# Side-chain swaps in a minibinder against a Weissella IrrE N-terminal-like domain-containing protein

The surface covered by the binder was a largely hydrophobic patch of β-strands, bordered by a loop and a pair of acidic helix residues. It belonged to an IrrE N-terminal-like domain-containing protein from Weissella.

Target sequence: MIQTVISKLNSIARQCGIVIIKVNAGIHDPDVAIVEDKVIFMNVSFKTKFSYAFRLAHELAHLIDGDTGSQGVYAFSPYSKKIEERHAHEFALNFLAALFFQDTPVEYRNYVNFMDVLGLPAYFEDMSREAVMQV

Starting 75-residue minibinder: NITPEERLELIEFLKKISEKAKSVEIPVFAGRIEIRAPGAREEVSKFLDSLGLEYEVTEEGVEFELNGTRFIILN

In silico complex, binder last:
Amino acid sequence: MIQTVISKLNSIARQCGIVIIKVNAGIHDPDVAIVEDKVIFMNVSFKTKFSYAFRLAHELAHLIDGDTGSQGVYAFSPYSKKIEERHAHEFALNFLAALFFQDTPVEYRNYVNFMDVLGLPAYFEDMSREAVMQV
Amino acid sequence: NITPEERLELIEFLKKISEKAKSVEIPVFAGRIEIRAPGAREEVSKFLDSLGLEYEVTEEGVEFELNGTRFIILN
């Protein structure tokens, strides 16, 4: 499941002309999206509970769905209250939920397992439930 | 200014350099990407020349700017 999701995210990036560069940086260095260059640096050494899949979907959201954003560079900031970050969370969760549950009847959709697989803390519970229910 | 195609070529080149690099640093609020790639200096300079991009050679390495983001290739 998760490897299929990552393969789909990579495919979407390719279709949009976005280059993903995986690097080993410091364990506190977040992933970075650069809007005008259409590039994402994913730090595979980044020490965080958030899964690679969620972090990549989040950074892709800035490049695909970021028409209203004013920033040229985004660092992965999951607890930021900026409106662009909330929009990126919603985009990522909706996209990922569709990949997880597009062929799953509503009564079988386990949003808690979705959160566990993606490494999402309780802060994301309401957004995750809504994204899963709306597939 | 470079074309979208030249930008993609440059980013793919930086991907290649970054994958071979000893380290990459991504200072969150500095607006810069630091790639420690010993021995890549001449290759980087030649590639930048082929695109007509301005760059600076310093004691530390090669620096250039692309769309407001500073890239530094360290020795």
């Amino acid at each position: 499941m998760i490897q299929t999701v990552i393969s789909k995210l990579n495919s979407i990036a390719r279709q949009c002309g976005i280059v993903i560069i995986k690097v080993n940086a410091g364990i506190h260095d977040p992933d970075v999206a650069i809007v005008e260059d259409k590039v994402i640096f994913m730090n595979v050494s980044f020490k965080t509970k958030f899964s690679y899949a969620f972090r990549l979907a989040h950074e892709l959201a800035h490049l695909i769905d970021g028409d209203t954003g004013s920033q040229g560079v985004y660092a992965f900031s999951p607890y930021s209250k900026k409106i662009e970050e909330r929009h990126a969370h919603e985009f990522a969760l909706n996209f990922l939920a569709a990949l997880f549950f597009q062929d799953t009847p509503v009564e079988y959709r386990n949003y808690v397992n979705f959160m566990d697989v993606l490494g999402l803390p309780a802060y994301f519970e309401d957004m995750s439930r809504e994204a899963v229910m709306q597939v | 200014n470079i074309t979208p195609e030249e930008r993609l070529e440059l980013i793919e080149f930086l991907k290649k350099i970054s994958e071979k690099a000893k380290s990459v640093e991504i200072p969150v609020f500095a607006g810069r990407i630091e790639i420690r790639a010993p021995g890549a200096r001449e290759e980087v300079s030649k590639f930048l020349d082929s695109l007509g991009l301005e760059y600076e050679v310093t004691e530390e390495g090669v620096e250039f700017e692309l769309n407001g983001t500073r890239f530094i290739i360290l020795n």

All structures and outcomes were computed, so each verdict reflects a prediction and not a measurement. Each candidate was made from, and compared with, the parent sequence, meaning the best design up to that point.

## The first helix and the hydrophobic patch

The complex between the target and the R7→L, I11→V candidate was predicted to be far weaker than that of the parent sequence. In the binder's first helix, R7 had lain against target D37 and K38 and hydrogen-bonded to the D37 backbone, while I11 had covered target V19 and V39. The candidate could not be placed reliably. Losing the hydrogen bond or shrinking the hydrophobic side chain could each have contributed.

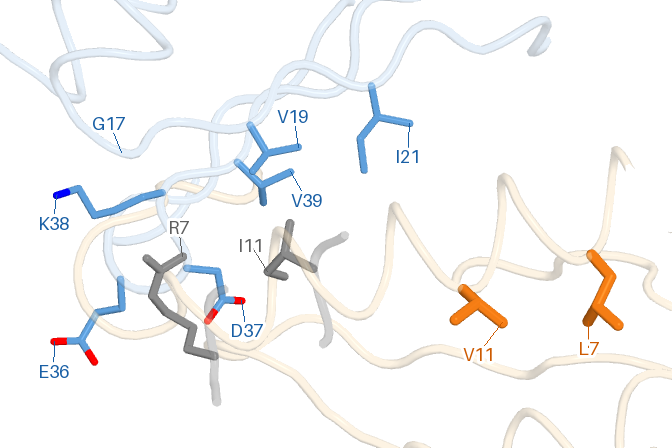
R7→L and I11→V are overlaid on the parent's pose near target V19, D37, K38 and V39, with old side chains gray, new ones orange and target residues blue. Dashes in these pictures mark polar contacts in a single prediction; only those that persist from model to model count as bonds in the text.

The V28→I mutant was expected to bind about as well as the parent sequence and was not kept. Binder loop residue V28 had touched target P30, whereas isoleucine made no consistent contact, suggesting that this contact mattered little here.

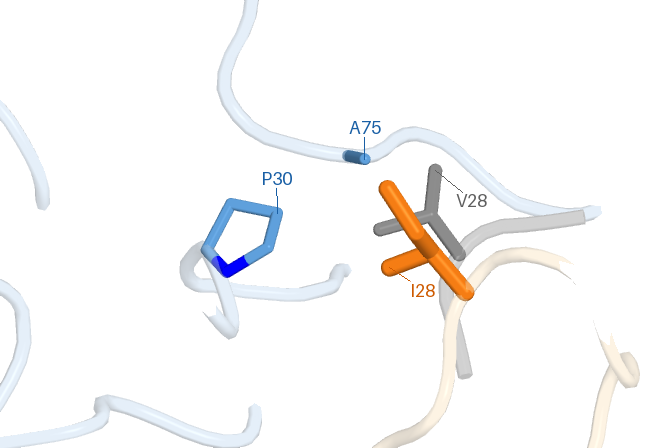
V28→I is shown with target P30 and A75.

The R7→P, L66→E form of the binder was modelled to grip the target far less tightly. Both original residues had contacted target D37, L66 from the binder's third strand, and no dependable binding mode remained. Proline may have disturbed the helix and glutamate may have repelled D37, but their effects were not separated.

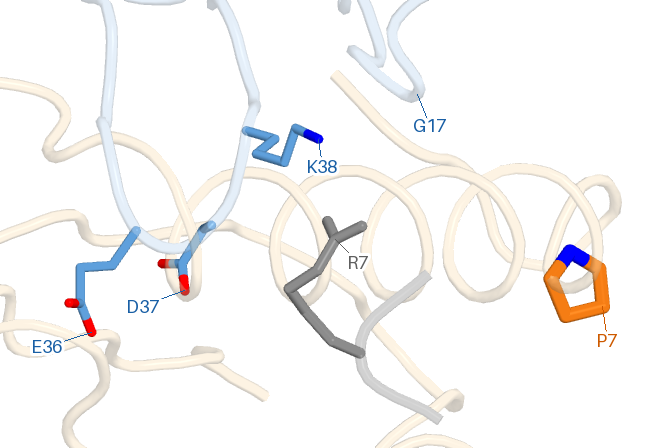
R7→P is overlaid on the parent's pose near target E36, D37 and K38.

Candidate K15→W behaved in the prediction as a severely compromised binder. K15, in the first helix, had rested on target I21, and the position of the new binder was uncertain. A rigid indole may not have fitted where the slender, flexible lysine did.

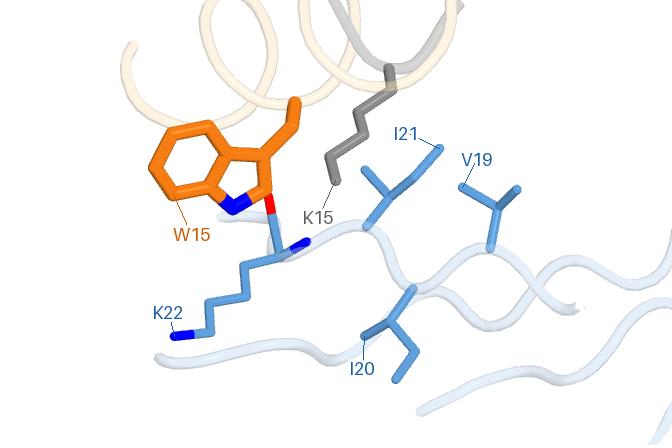
K15→W is shown with target V19, I20, I21 and K22.

The computed complex with the I11→K, V24→F candidate held together far less tightly than the parent's. Binder I11 had met target V19 and V39, and V24, in the first strand, had met target V23. No reliable arrangement emerged, perhaps because of a charge among hydrophobic residues, an oversized ring, or both.

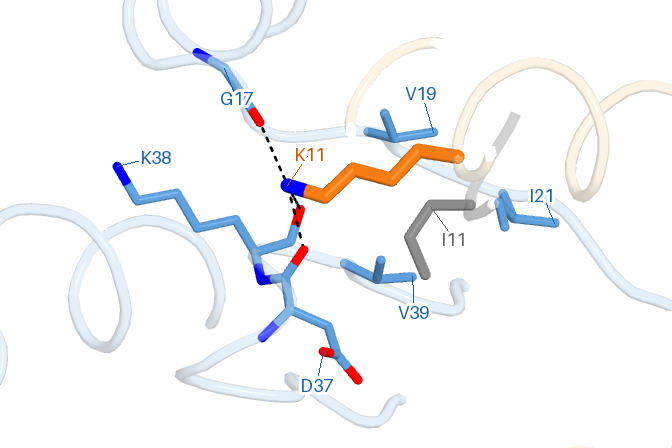
I11→K is shown with target V19, I21 and V39.

The I33→A mutant was expected to bind far less avidly than the parent sequence. From the binder's second strand, I33 had reached target I34 and F41. Alanine was probably too short to fill that space, and the candidate could not be docked with confidence.

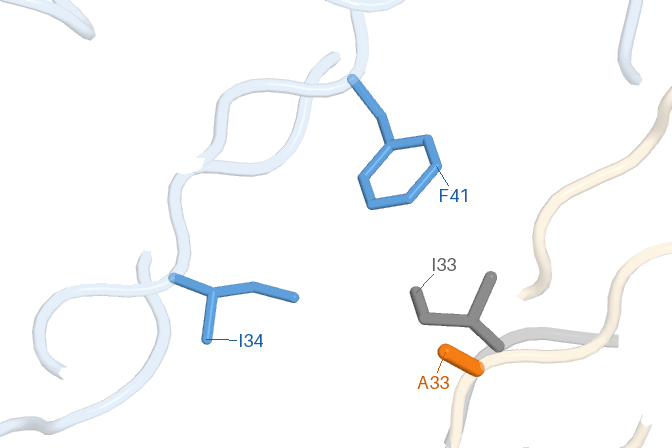
I33→A is overlaid on the parent's pose beside target I34 and F41.

The I26→A form had a far weaker predicted grip. Binder loop residue I26 had nestled against target V32 and F41, and its truncation left the placement unresolved. A large hydrophobic side chain seemed necessary here, either to cover the target or to shape the loop.

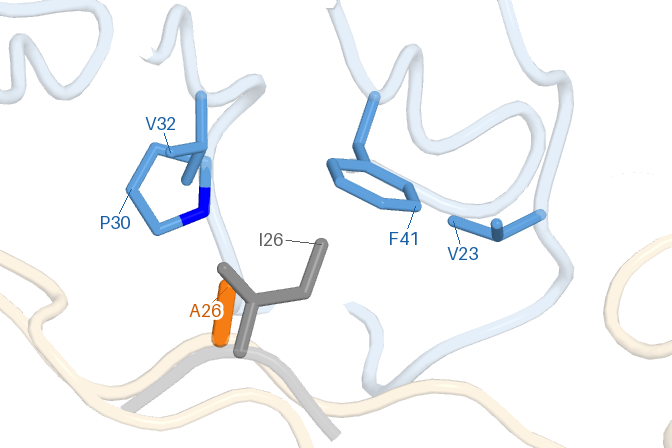
I26→A is shown with target V23, P30, V32 and F41.

Candidate K15→E was modelled as a much poorer binder. The contact between binder K15 and target I21 gave way to an ill-defined complex. As with tryptophan, the loss of lysine's long, flexible chain or its positive charge may have been responsible.

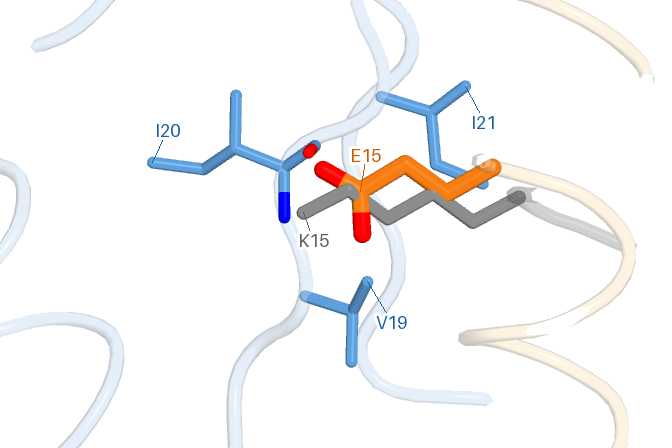
K15→E is shown with target V19, I20 and I21.

## The acidic edge

The complex with the L66→R candidate was predicted to be far tighter, and this candidate replaced the starting design as the parent sequence. Leucine had merely lain against target D37, whereas arginine formed a salt bridge with it, the likely source of the gain. Other contacts shifted too: binder I11 reached target D37, and binder V24 and I26 reached target A25. Meanwhile, binder I26 left target V32 and F41, and binder I33 left target I34.

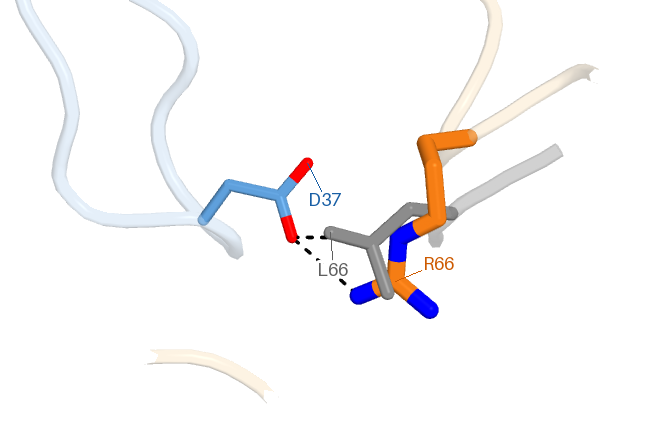
L66→R is shown with target D37.

The R66→L, N67→D mutant was expected to bind far less avidly than its parent. It removed the salt bridge and replaced binder loop residue N67, which had touched target E36 and hydrogen-bonded to target D37. The reversion alone could explain a large loss. However, this candidate differed from the starting design only at position 67 and, unlike that design, had no reliable placement, suggesting that aspartate was repelled by the acidic pair.

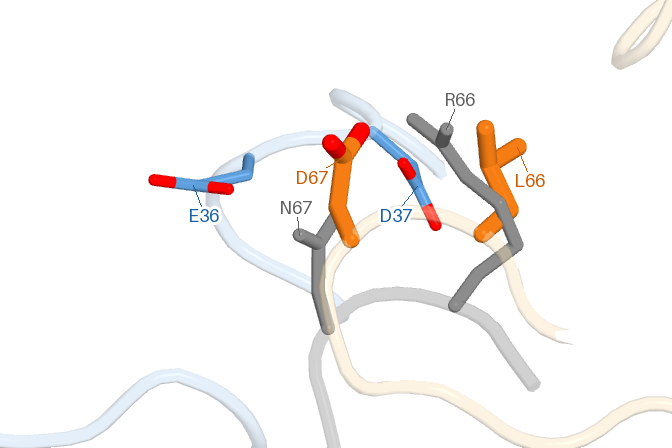
R66→L and N67→D are shown with target E36 and D37.

## The binder loop after the first strand

The I26→L form was predicted to grip about as tightly as the parent sequence and was not carried forward. Leucine kept the contacts with target A25 and D29, including the backbone hydrogen bond to D29, and added target V32 and F41. Elsewhere, gains included hydrogen bonds from binder K15 to the target I20 backbone and from binder N67 to target E36. Binder V24, V28 and T69 lost target A25, P30 and I34, respectively, so gains and losses may have cancelled.

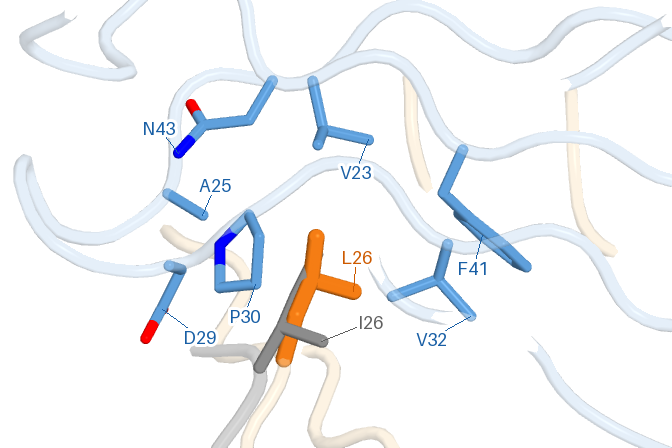
I26→L is shown with target A25, D29, V32 and F41.

Candidate V28→I, now made alongside R66, behaved computationally as an improved binder and became the parent sequence. Both valine and isoleucine touched target P30, so the contacts did not explain the gain. The same swap had been neutral earlier, indicating that its value depended on the rest of the interface.

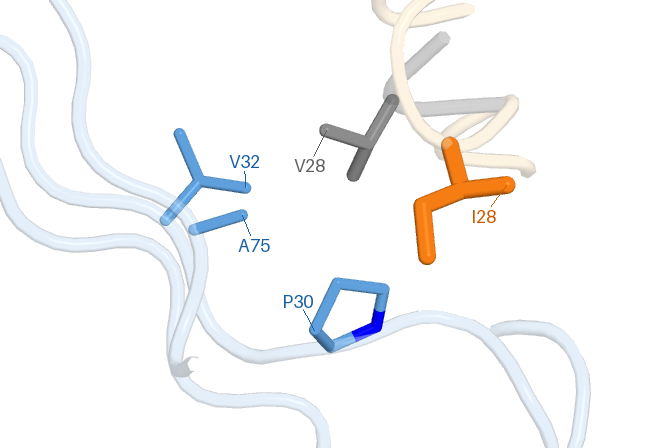
V28→I is shown with target P30, V32 and A75.

## The first helix and the binder strands

The modelled complex with the L8→K, E12→R candidate was less tight than the parent's. Both binder helix residues had only grazed target V19, and neither replacement made a lasting contact. Such marginal contacts explained little, although the added positive charge may have unsettled the helix.

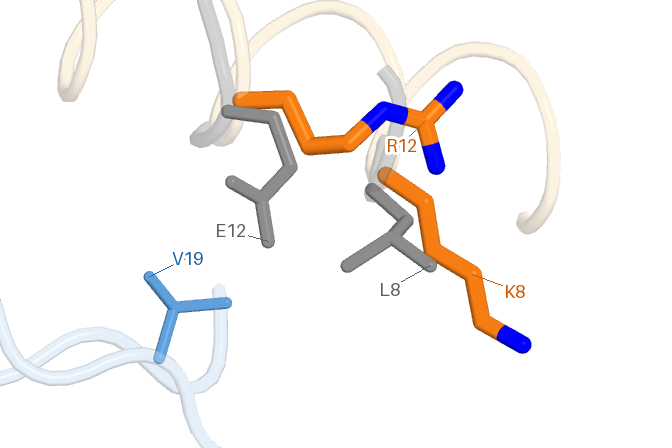
L8→K and E12→R are shown with target V19.

The I11→L mutant was expected to bind much as the parent sequence did and was not kept. Leucine retained target V19 and V39 but lost D37, while binder R7 gained a hydrogen bond to the backbone of target G17. An aliphatic side chain of the same size apparently sufficed.

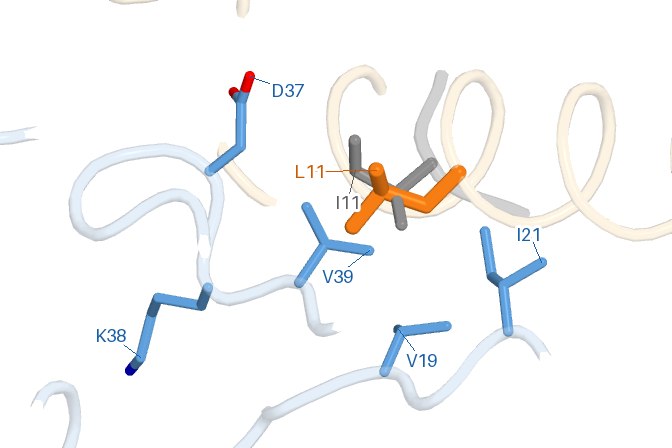
I11→L is shown with target V19, D37 and V39.

The I2→L, T69→I form was predicted to grip more tightly and became the parent sequence. Binder position 2, in a loop, made no consistent target contact with either side chain. Position 69, in the fourth strand, exchanged target I34 for V73. This hydrophobic pairing was a plausible contributor, but neither swap was tested alone.

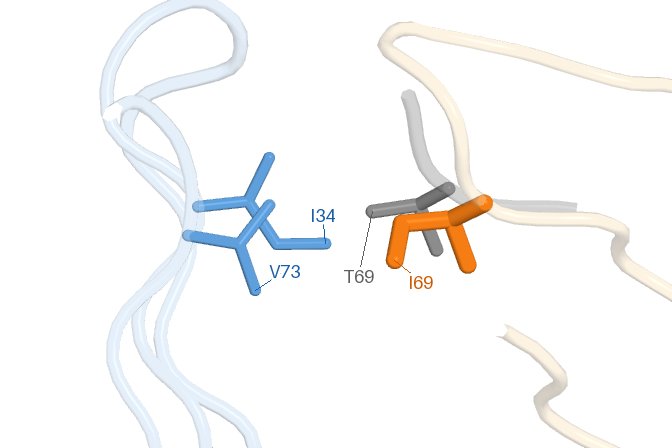
T69→I is shown with target I34 and V73.

Candidate V24→M behaved in the prediction as a greatly weakened binder. Binder V24 had fitted against target V23 and A25, and with methionine no trustworthy complex emerged. The site may have lacked room for a longer side chain, consistent with the earlier candidate containing V24→F.

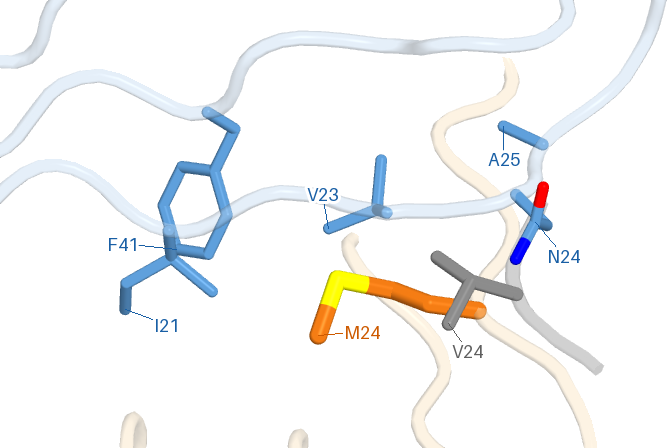
V24→M is shown with target I21, V23, A25 and F41.

## The interface as a whole

The best design carried I2→L, V28→I, L66→R and T69→I. It had a confidently modelled interface and was predicted to bind far better than the starting design.

Final sequence: NLTPEERLELIEFLKKISEKAKSVEIPIFAGRIEIRAPGAREEVSKFLDSLGLEYEVTEEGVEFERNGIRFIILN

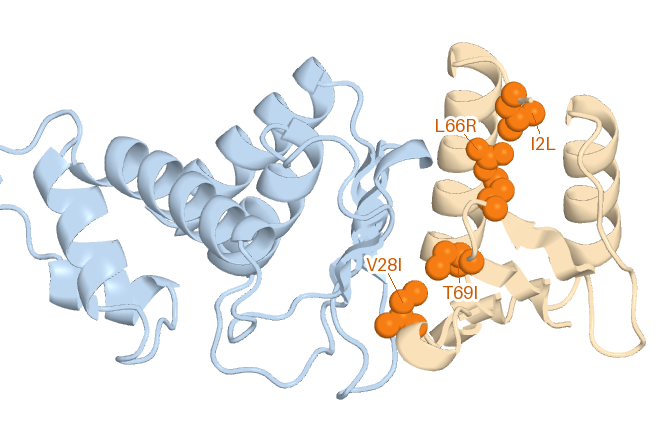
The final complex is shown with the target pale blue, the binder pale orange and the side chains that differ from the start as orange spheres.

The predictions favored a binder that covered the target's hydrophobic strands and complemented its acidic edge. At that edge, they favored arginine at binder position 66 for a salt bridge with target D37, accompanied by binder N67 and R7, although those two were changed only in paired swaps.

Across the hydrophobic patch and adjoining loop, they favored isoleucine or leucine at binder positions 11 and 26, isoleucine at 33 against target F41, a compact valine at 24, and lysine at 15 over target I21. With R66 present, isoleucine was preferred at binder position 28, which in the final design touched target P30, V32 and V73. Binder I69 also met target V73, but was favored only as a pair with L2.

The changes to avoid in the binder, by these predictions, were alanine at 26 or 33, longer side chains at 24, and tryptophan or glutamate at 15. Paired swaps also argued, less directly, against acidic residues at 66 or 67, leucine or proline at 7, a smaller or charged residue at 11, and added positive charge at 8 and 12.